User: What surface does this 72-residue minibinder cover on heat shock factor binding protein 1 from Meloidogyne?

Target: MVDPNSKETLADTEKDSQDVIASPDSKELENITKMIENVLKETQERFQTASDQIIQRIDAMSSRVDELEKTVLELIEETGTSRENAND

Starting binder: MKDAKDLREERDELLKEVRRFKQNKKEFKKLSGEIKKLLKELAKSSDPEVKKEVDKILKLIDKNNFMFSAIF

Structure prediction before any mutation:
């Protein structure tokens, strides 16, 4: 029976603890939300950076393919010219 | 020849990076979903102040996931 009265006293303490706020208050909860927002923002920025780096490498590869294409076209024209001379 | 081999190696490395990026993106979405589930469970048994703050966090996660879907 004292334990149920202690439980009722604990309920009063919980009521006083809400006044004392053993649980987080509104400003503490707001701080946690801001921390989560910052983490989400930083995570997005990291993914954007990785995406940009991948895109830059794709663009560089496209330029190298263009250069290779020019080299191949030069070889084709040179081979065609050589074949034409050989037939003469 | 050596130029074509260099291009093939760069392609293979780039493909690995793209796969890694997609894997990380998929894992992030999975973790975000799990966090949302836990937040919803927390809100069920919590004070109205906690529910209100949990709702703000859920909205931040949804906004972040929407913007994240636009990345690559």
């Amino acid at each position: 029976m004292v334990d149920p009265n202690s439980k009722e006293t604990l309920a009063d303490t919980e009521k006083d603890s809400q006044d004392v706020i053993a649980s987080p208050d509104s400003k503490e909860l707001e701080n946690i939300t801001k921390m989560i927002e910052n983490v989400l923002k930083e995570t997005q920025e990291r993914f954007q950076t990785a995406s940009d780096q991948i895109i830059q490498r794709i663009d560089a590869m496209s330029s190298r393919v263009d250069e290779l294409e020019k080299t191949v076209l030069e070889l084709i024209e040179e081979t065609g010219t050589s074949r034409e001379n050989a037939n003469d | 020849m050596k130029d074509a081999k260099d291009l093939r190696e760069e392609r293979d490395e780039l493909l690995k990076e793209v796969r890694r990026f997609k894997q990380n993106k998929k894992e992030f979405k999975k973790l975000s979903g799990e966090i949302k589930k836990l937040l919803k469970e927390l809100a069920k048994s919590s004070d109205p102040e906690v529910k209100k703050e949990v709702d703000k966090i859920l909205k931040l996660i949804d906004k972040n996931n929407f913007m994240f879907s636009a990345i690559f």

Advisor: Its two helices cover a long helical face, where target Leu29, Ile36, Leu40, Phe47, Ile54 and Met61 form a hydrophobic stripe bordered by polar Gln44, Gln48, Arg57 and Arg64. All structures here are models, and effects on binding are computed from them, not measured. Each mutant is made from the best binder so far, the baseline, and compared with it.

User: Take p.Glu17Gln/p.Leu42Tyr/p.Phe72Leu. Binder Glu17 forms a salt bridge with target Arg57, Phe72 rests on target Ser51 and Ile54, and Leu42 has no lasting contact. Improvement or regression?

Advisor: A predicted improvement, and the new baseline. Gln17 hydrogen-bonds to target Arg57 and adds contact with Ile54, Leu72 keeps the ring's partners, and Tyr42 stays off the interface. The neutral amide may suit the stripe's edge, though no edit is isolated.

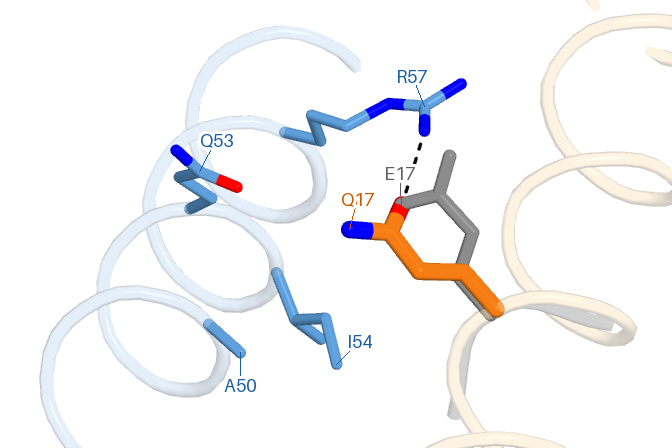
The p.Glu17Gln edit near target Ile54 and Arg57, with the old side chain gray, the new one orange and target residues blue. Each close-up shows one of several predicted models, with close polar atoms joined by dashes; a bond that most other predictions lack is treated as absent in the text.

User: Does p.Gln17His/p.Phe28Val/p.Ile61Leu raise binding? Gln17 has those contacts, Phe28 meets target Thr43, and Ile61 grazes target Leu40.

Advisor: It doesn't; it lowers predicted binding. His17 only brushes target Ile54 and Arg57, Val28 meets target Phe47, and Leu61 remains marginal. The lost hydrogen bond may contribute.

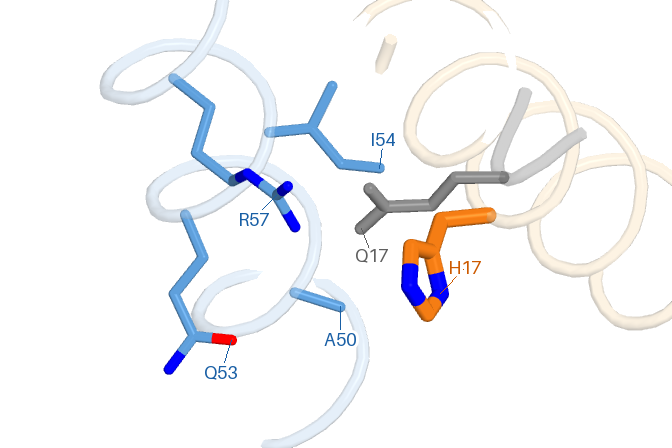
The p.Gln17His edit near target Ile54 and Arg57.

User: Is p.Leu7Val/p.Phe21Trp/p.Glu49Gly an upgrade? Leu7 touches target Arg64 and Val65, Phe21 nestles among target Phe47, Ala50, Ser51 and Ile54, and Glu49 skims target Ser26.

Advisor: No, a predicted downgrade. The binder cannot be placed reliably, so its new contacts are unknown. Tryptophan may be too bulky for this central site.

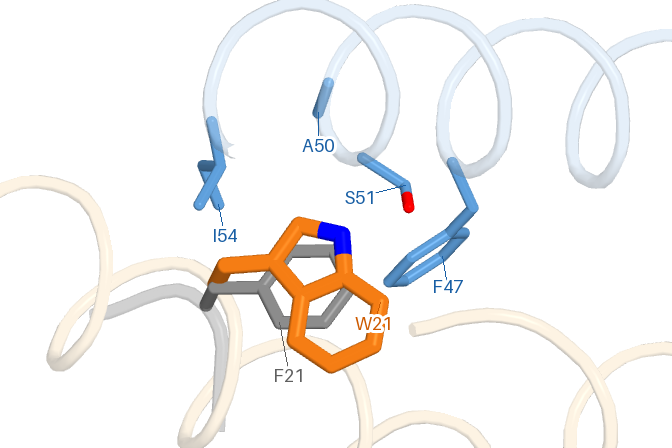
The p.Phe21Trp edit with target Phe47, Ala50, Ser51 and Ile54.

User: In p.Val18Ile/p.Pro48Lys/p.Met67Phe, the old Val18 contacts target Ile54, Met67 contacts target Gln44, and Pro48 has no partner. Improvement or regression?

Advisor: A computed improvement, which becomes the baseline. Ile18 keeps target Ile54, Lys48 stays free, and Phe67 spans target Gln44 and Gln48. A broad ring plausibly covers these glutamines better than methionine does.

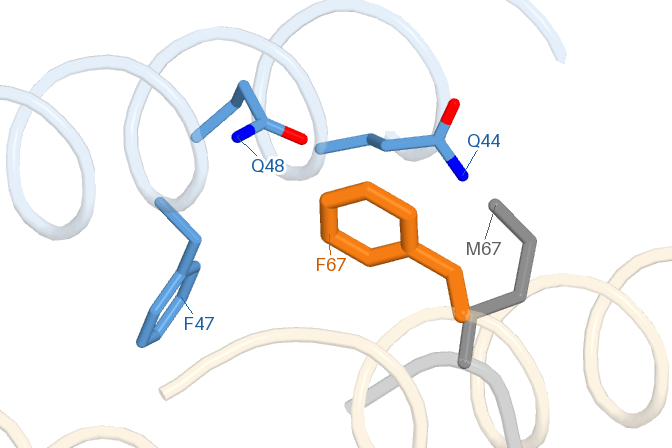
The p.Met67Phe edit beside target Gln44, Phe47 and Gln48.

User: Say whether p.Ile61Trp/p.Phe67Leu raises binding. Ile61 just reaches target Leu40, and Phe67 covers those glutamines.

Advisor: It doesn't; predicted binding falls sharply. Trp61 settles against target Ile36 and Leu40, but Leu67 loses steady contact. Either the lost ring or the added bulk could be responsible.

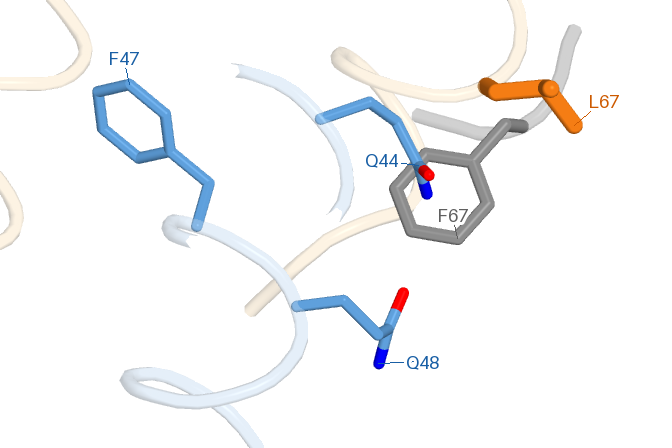
The p.Phe67Leu edit beside target Gln44, Phe47 and Gln48.

User: Is p.Glu13Asp/p.Glu49Ala/p.Phe68Ile an upgrade? Glu13 brushes target Arg57, Glu49 now has no stable contact, and Phe68 leans on target Phe47.

Advisor: Yes, a predicted upgrade, carried forward as the baseline. Asp13 forms a salt bridge with target Arg57, Ala49 skims target Ser26, and Ile68 retains target Phe47. The charge pair may help by complementing the hydrogen bond from binder Gln17.

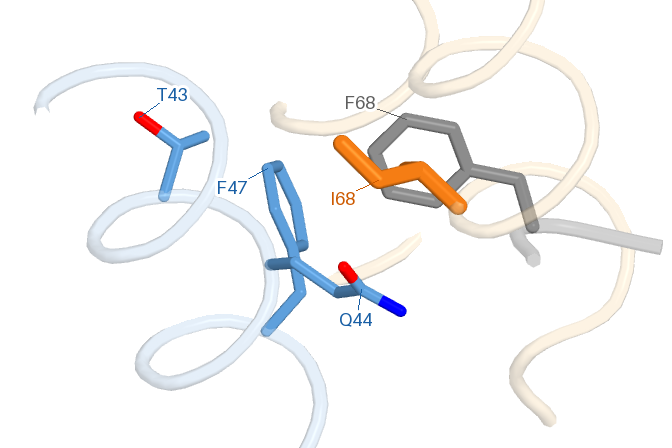
The p.Phe68Ile edit near target Thr43, Gln44 and Phe47.

User: Is p.Asn64Ser/p.Ile71Leu an improvement or a regression? Asn64 sits against target Leu40, and Ile71, in the binder's terminal loop, against target Phe47 and Gln48.

Advisor: A modelled improvement, so it becomes the baseline. Ser64 hydrogen-bonds to target Gln44, while Leu71 keeps its partners and adds target Ser51. Leucine branches farther from the backbone, which may fit this patch better.

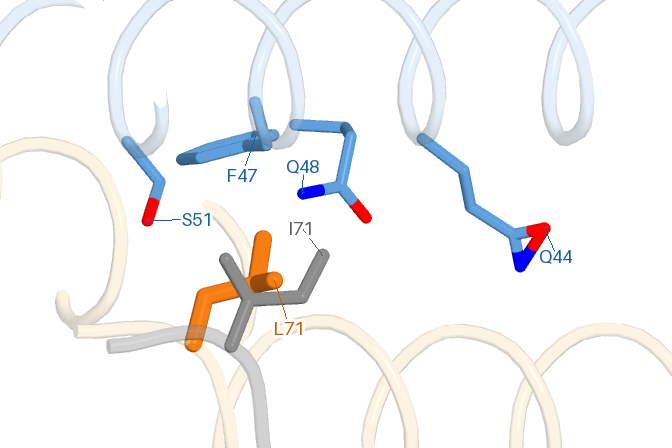
The p.Ile71Leu edit near target Phe47, Gln48 and Ser51.

User: Does p.Lys5Met/p.Ile57Leu/p.Leu60Lys raise binding? Lys5 is off the interface; on the binder's second helix, Ile57 meets target Thr33 and Ile36, and Leu60 meets target Glu37.

Advisor: No, expected binding is far lower. None of the new residues holds a contact, the binder shifts, and its Glu53 loses target Leu29 and Thr33. This stretch may help align the helix, and Lys60 finds no salt bridge to compensate.

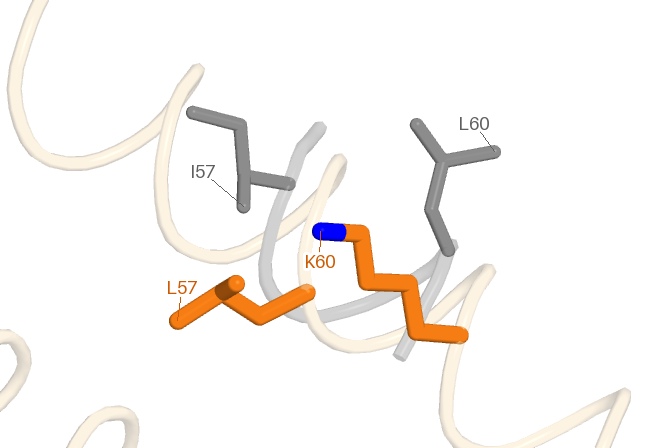
The p.Ile57Leu/p.Leu60Lys edits, with the old binder superimposed on the new pose.

User: Is p.Ile35Leu/p.Leu58Ile an upgrade? Neither binder residue consistently touches the target.

Advisor: No, more of a predicted sidegrade, and the baseline stays. The replacements also sit outside the interface, where such conservative swaps probably matter little.

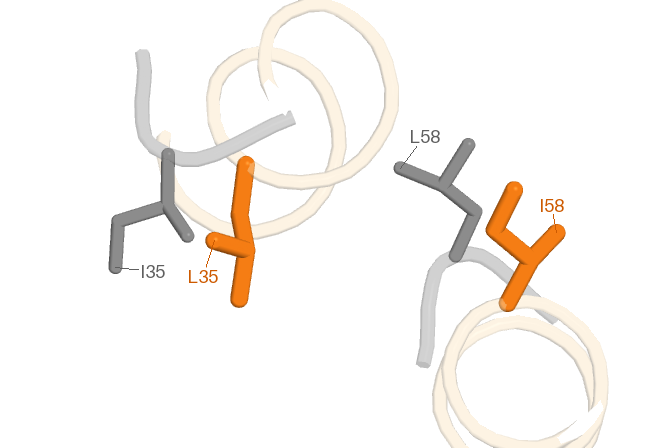
The p.Ile35Leu/p.Leu58Ile edits in the binder.

User: Consider p.Asn24Gly/p.Phe28Asn/p.Lys52Ala. Asn24 touches target Phe47, Phe28 now covers target Leu40, Thr43 and Phe47, and Lys52 has no partner. Improvement or regression?

Advisor: Neither; it is predicted to perform on par, and isn't kept. Gly24 grazes target Phe47, Asn28 still lies against it, and Ala52 stays free. The contacts don't explain why reduced packing costs nothing apparent.

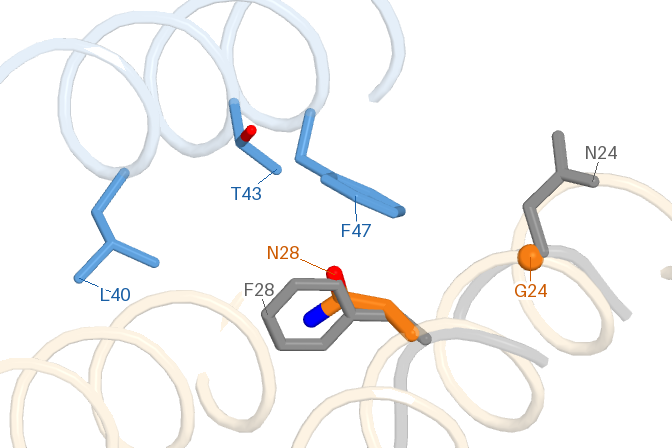
The p.Asn24Gly/p.Phe28Asn edits near target Leu40, Thr43 and Phe47.

User: Say whether p.Glu10Tyr/p.Phe21Asp/p.Lys63Tyr raises binding. Glu10 touches target Met61 and pairs with Arg64, Phe21 fills its site between target Phe47 and Ile54, and Lys63 skims target Gln44.

Advisor: It doesn't; computed binding drops steeply. The binder shifts, Tyr10 makes only glancing contacts, and Tyr63 meets target Gln44. Asp21 keeps target Ile54 and pairs with Arg57, but abandons Phe47, Ala50 and Ser51. A salt bridge probably cannot replace a ring on this hydrophobic patch.

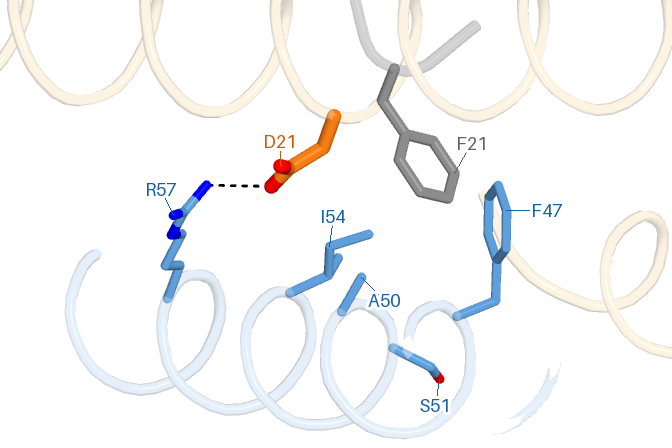
The p.Phe21Asp edit with target Phe47, Ile54 and Arg57.

User: Is p.Lys25Tyr/p.Ile57Gln/p.Leu71His an upgrade? Lys25 lies along target Phe47, Ile57 against target Thr33 and Ile36, and Leu71 against target Phe47, Gln48 and Ser51.

Advisor: No, a large predicted downgrade. No trustworthy arrangement of the complex emerges. Making two separate hydrophobic contacts polar may be the cause, but there are no contacts to check that against.

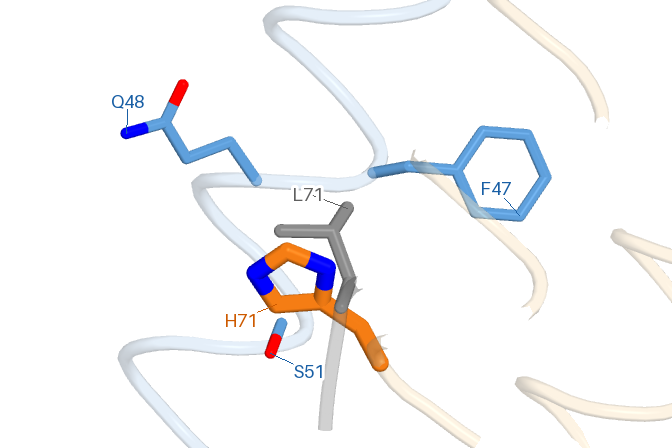
The p.Leu71His edit with target Phe47, Gln48 and Ser51.

User: Is p.Asn24Phe/p.Phe67Gly/p.Leu71Gly an improvement or a regression? Asn24 meets target Phe47, while Phe67 and Leu71 together cover target Gln44, Phe47, Gln48 and Ser51.

Advisor: A large regression in the predictions. Phe24 keeps target Phe47, but the glycines hardly reach the target, and binder Ser64 loses its hydrogen bond. Removing both side chains likely strips away packing and loosens the binder's end.

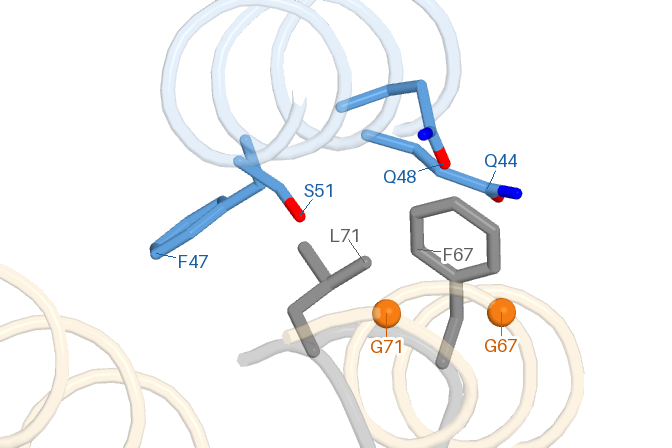
The p.Phe67Gly/p.Leu71Gly edits near target Gln44, Phe47, Gln48 and Ser51.

User: Does p.Leu7Phe/p.Glu10Asp/p.Ile18Lys raise binding? Leu7 and Glu10 both contact target Met61 and Arg64, and Ile18 contacts target Ile54.

Advisor: It doesn't; predicted binding is flat, and the baseline holds. Phe7 adds target Val65, Asp10 forms salt bridges with target Arg57 and Arg64, and Lys18 nearly loses target Ile54. Gains and losses may cancel.

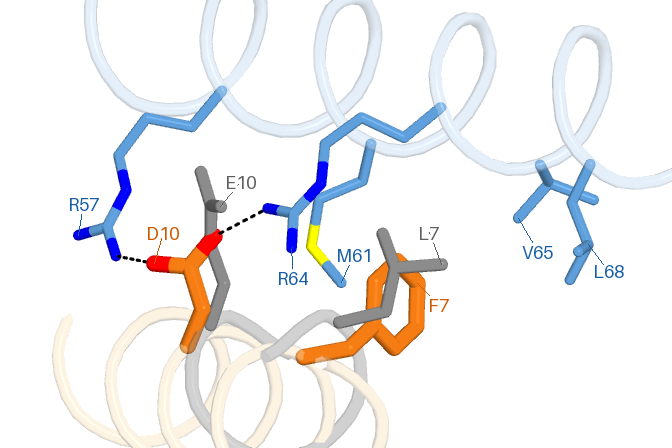
The p.Leu7Phe/p.Glu10Asp edits near target Arg57, Met61, Arg64 and Val65.

User: Is p.Ala49Glu/p.Ile57Asp/p.Leu71Lys an upgrade? Ala49 grazes target Leu29, Ile57 meets target Thr33 and Ile36, and Leu71 covers target Phe47, Gln48 and Ser51.

Advisor: No, a computed sidegrade, which isn't kept. Glu49 has no steady partner. Asp57 retains both contacts and hydrogen-bonds to target Thr33, while Lys71 loses target Phe47 but keeps Ser51 and hydrogen-bonds to Gln48. Polar residues seem tolerable here when they find partners and preserve some packing.

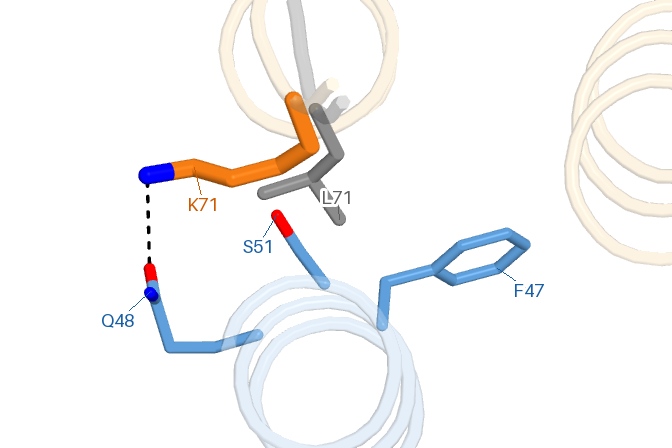
The p.Leu71Lys edit beside target Phe47, Gln48 and Ser51.

User: Take p.Phe28His/p.Leu31Ala/p.Ser64Asn. Phe28 covers target Leu40, Thr43 and Phe47, Leu31 is off the interface, and Ser64 hydrogen-bonds to target Gln44. Improvement or regression?

Advisor: Neither; modelled binding is on par, leaving the baseline unchanged. His28 keeps target Phe47, Ala31 stays free, and Asn64 hydrogen-bonds to the backbone of target Leu40. One hydrogen bond may substitute for the other.

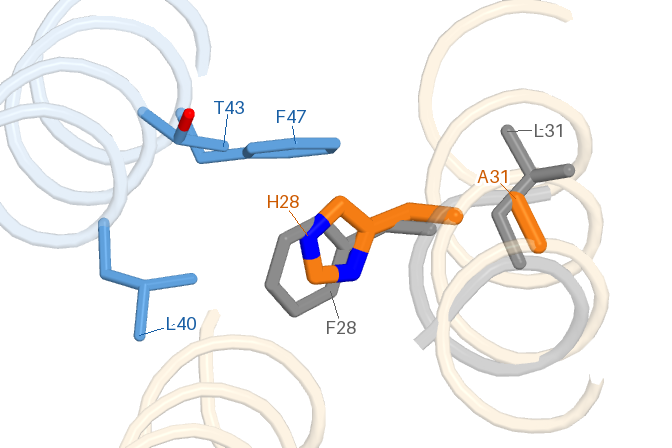
The p.Phe28His/p.Leu31Ala edits with target Leu40, Thr43 and Phe47.

User: Say whether p.Ala49Val/p.Val50Leu/p.Lys63His raises binding. Ala49 brushes target Leu29, Val50 rests against it, and Lys63 skims target Gln44.

Advisor: It doesn't; expected binding is level, so the baseline stands. Each replacement makes much the same contact as before, which probably explains the tie.

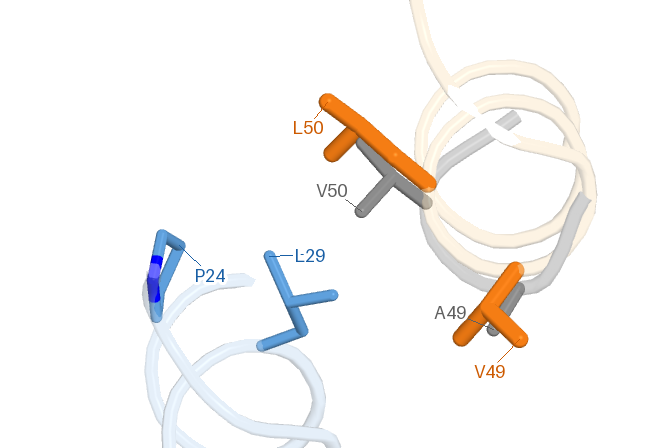
The p.Ala49Val/p.Val50Leu edits near target Pro24 and Leu29.

User: Which design comes out best overall?

Advisor: The baseline reached with p.Asn64Ser/p.Ile71Leu, which is predicted to bind far better than the start and has a confidently modelled interface. It also carries p.Glu17Gln/p.Leu42Tyr/p.Phe72Leu, p.Val18Ile/p.Pro48Lys/p.Met67Phe and p.Glu13Asp/p.Glu49Ala/p.Phe68Ile.

Final binder: MKDAKDLREERDDLLKQIRRFKQNKKEFKKLSGEIKKLLKEYAKSSDKAVKKEVDKILKLIDKSNFFISALL

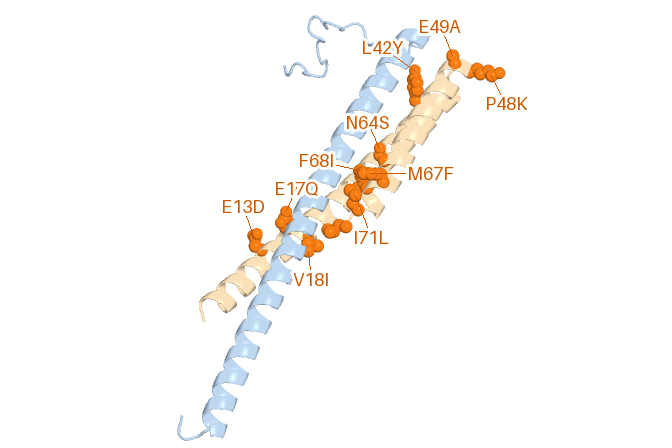
The whole final complex, with the target pale blue, the binder pale orange and side chains that differ from the start as orange spheres.

User: What does this target want from a binder?

Advisor: The predictions favor hydrophobic cover along the stripe and polar partners at its edges, although grouped edits make each position's role an inference. At the center, they favor binder Phe21 between target Phe47 and Ile54, with binder Leu14, Ile18 and Leu72 also around that isoleucine. Over target Gln44, Phe47 and Gln48, they favor a ring at binder position 67 and aliphatic side chains at 68 and 71.

Along the edges, the preferred design sets acidic Glu10 and Asp13 against target Arg64 and Arg57, with Gln17 hydrogen-bonding to target Arg57 and Ser64 to target Gln44. Binder Glu53, Ile57 and Leu60 keep the second helix against the target from Leu29 to Glu37. Binder positions 24 and 28 appear more forgiving, and 57 and 71 can accept charged residues that keep contact and gain hydrogen bonds.

The predictions argue against enlarging or charging binder Phe21, shrinking Phe67, stripping the tail's side chains down to glycine, or making swaps that pull binder positions 57 and 60 off the target.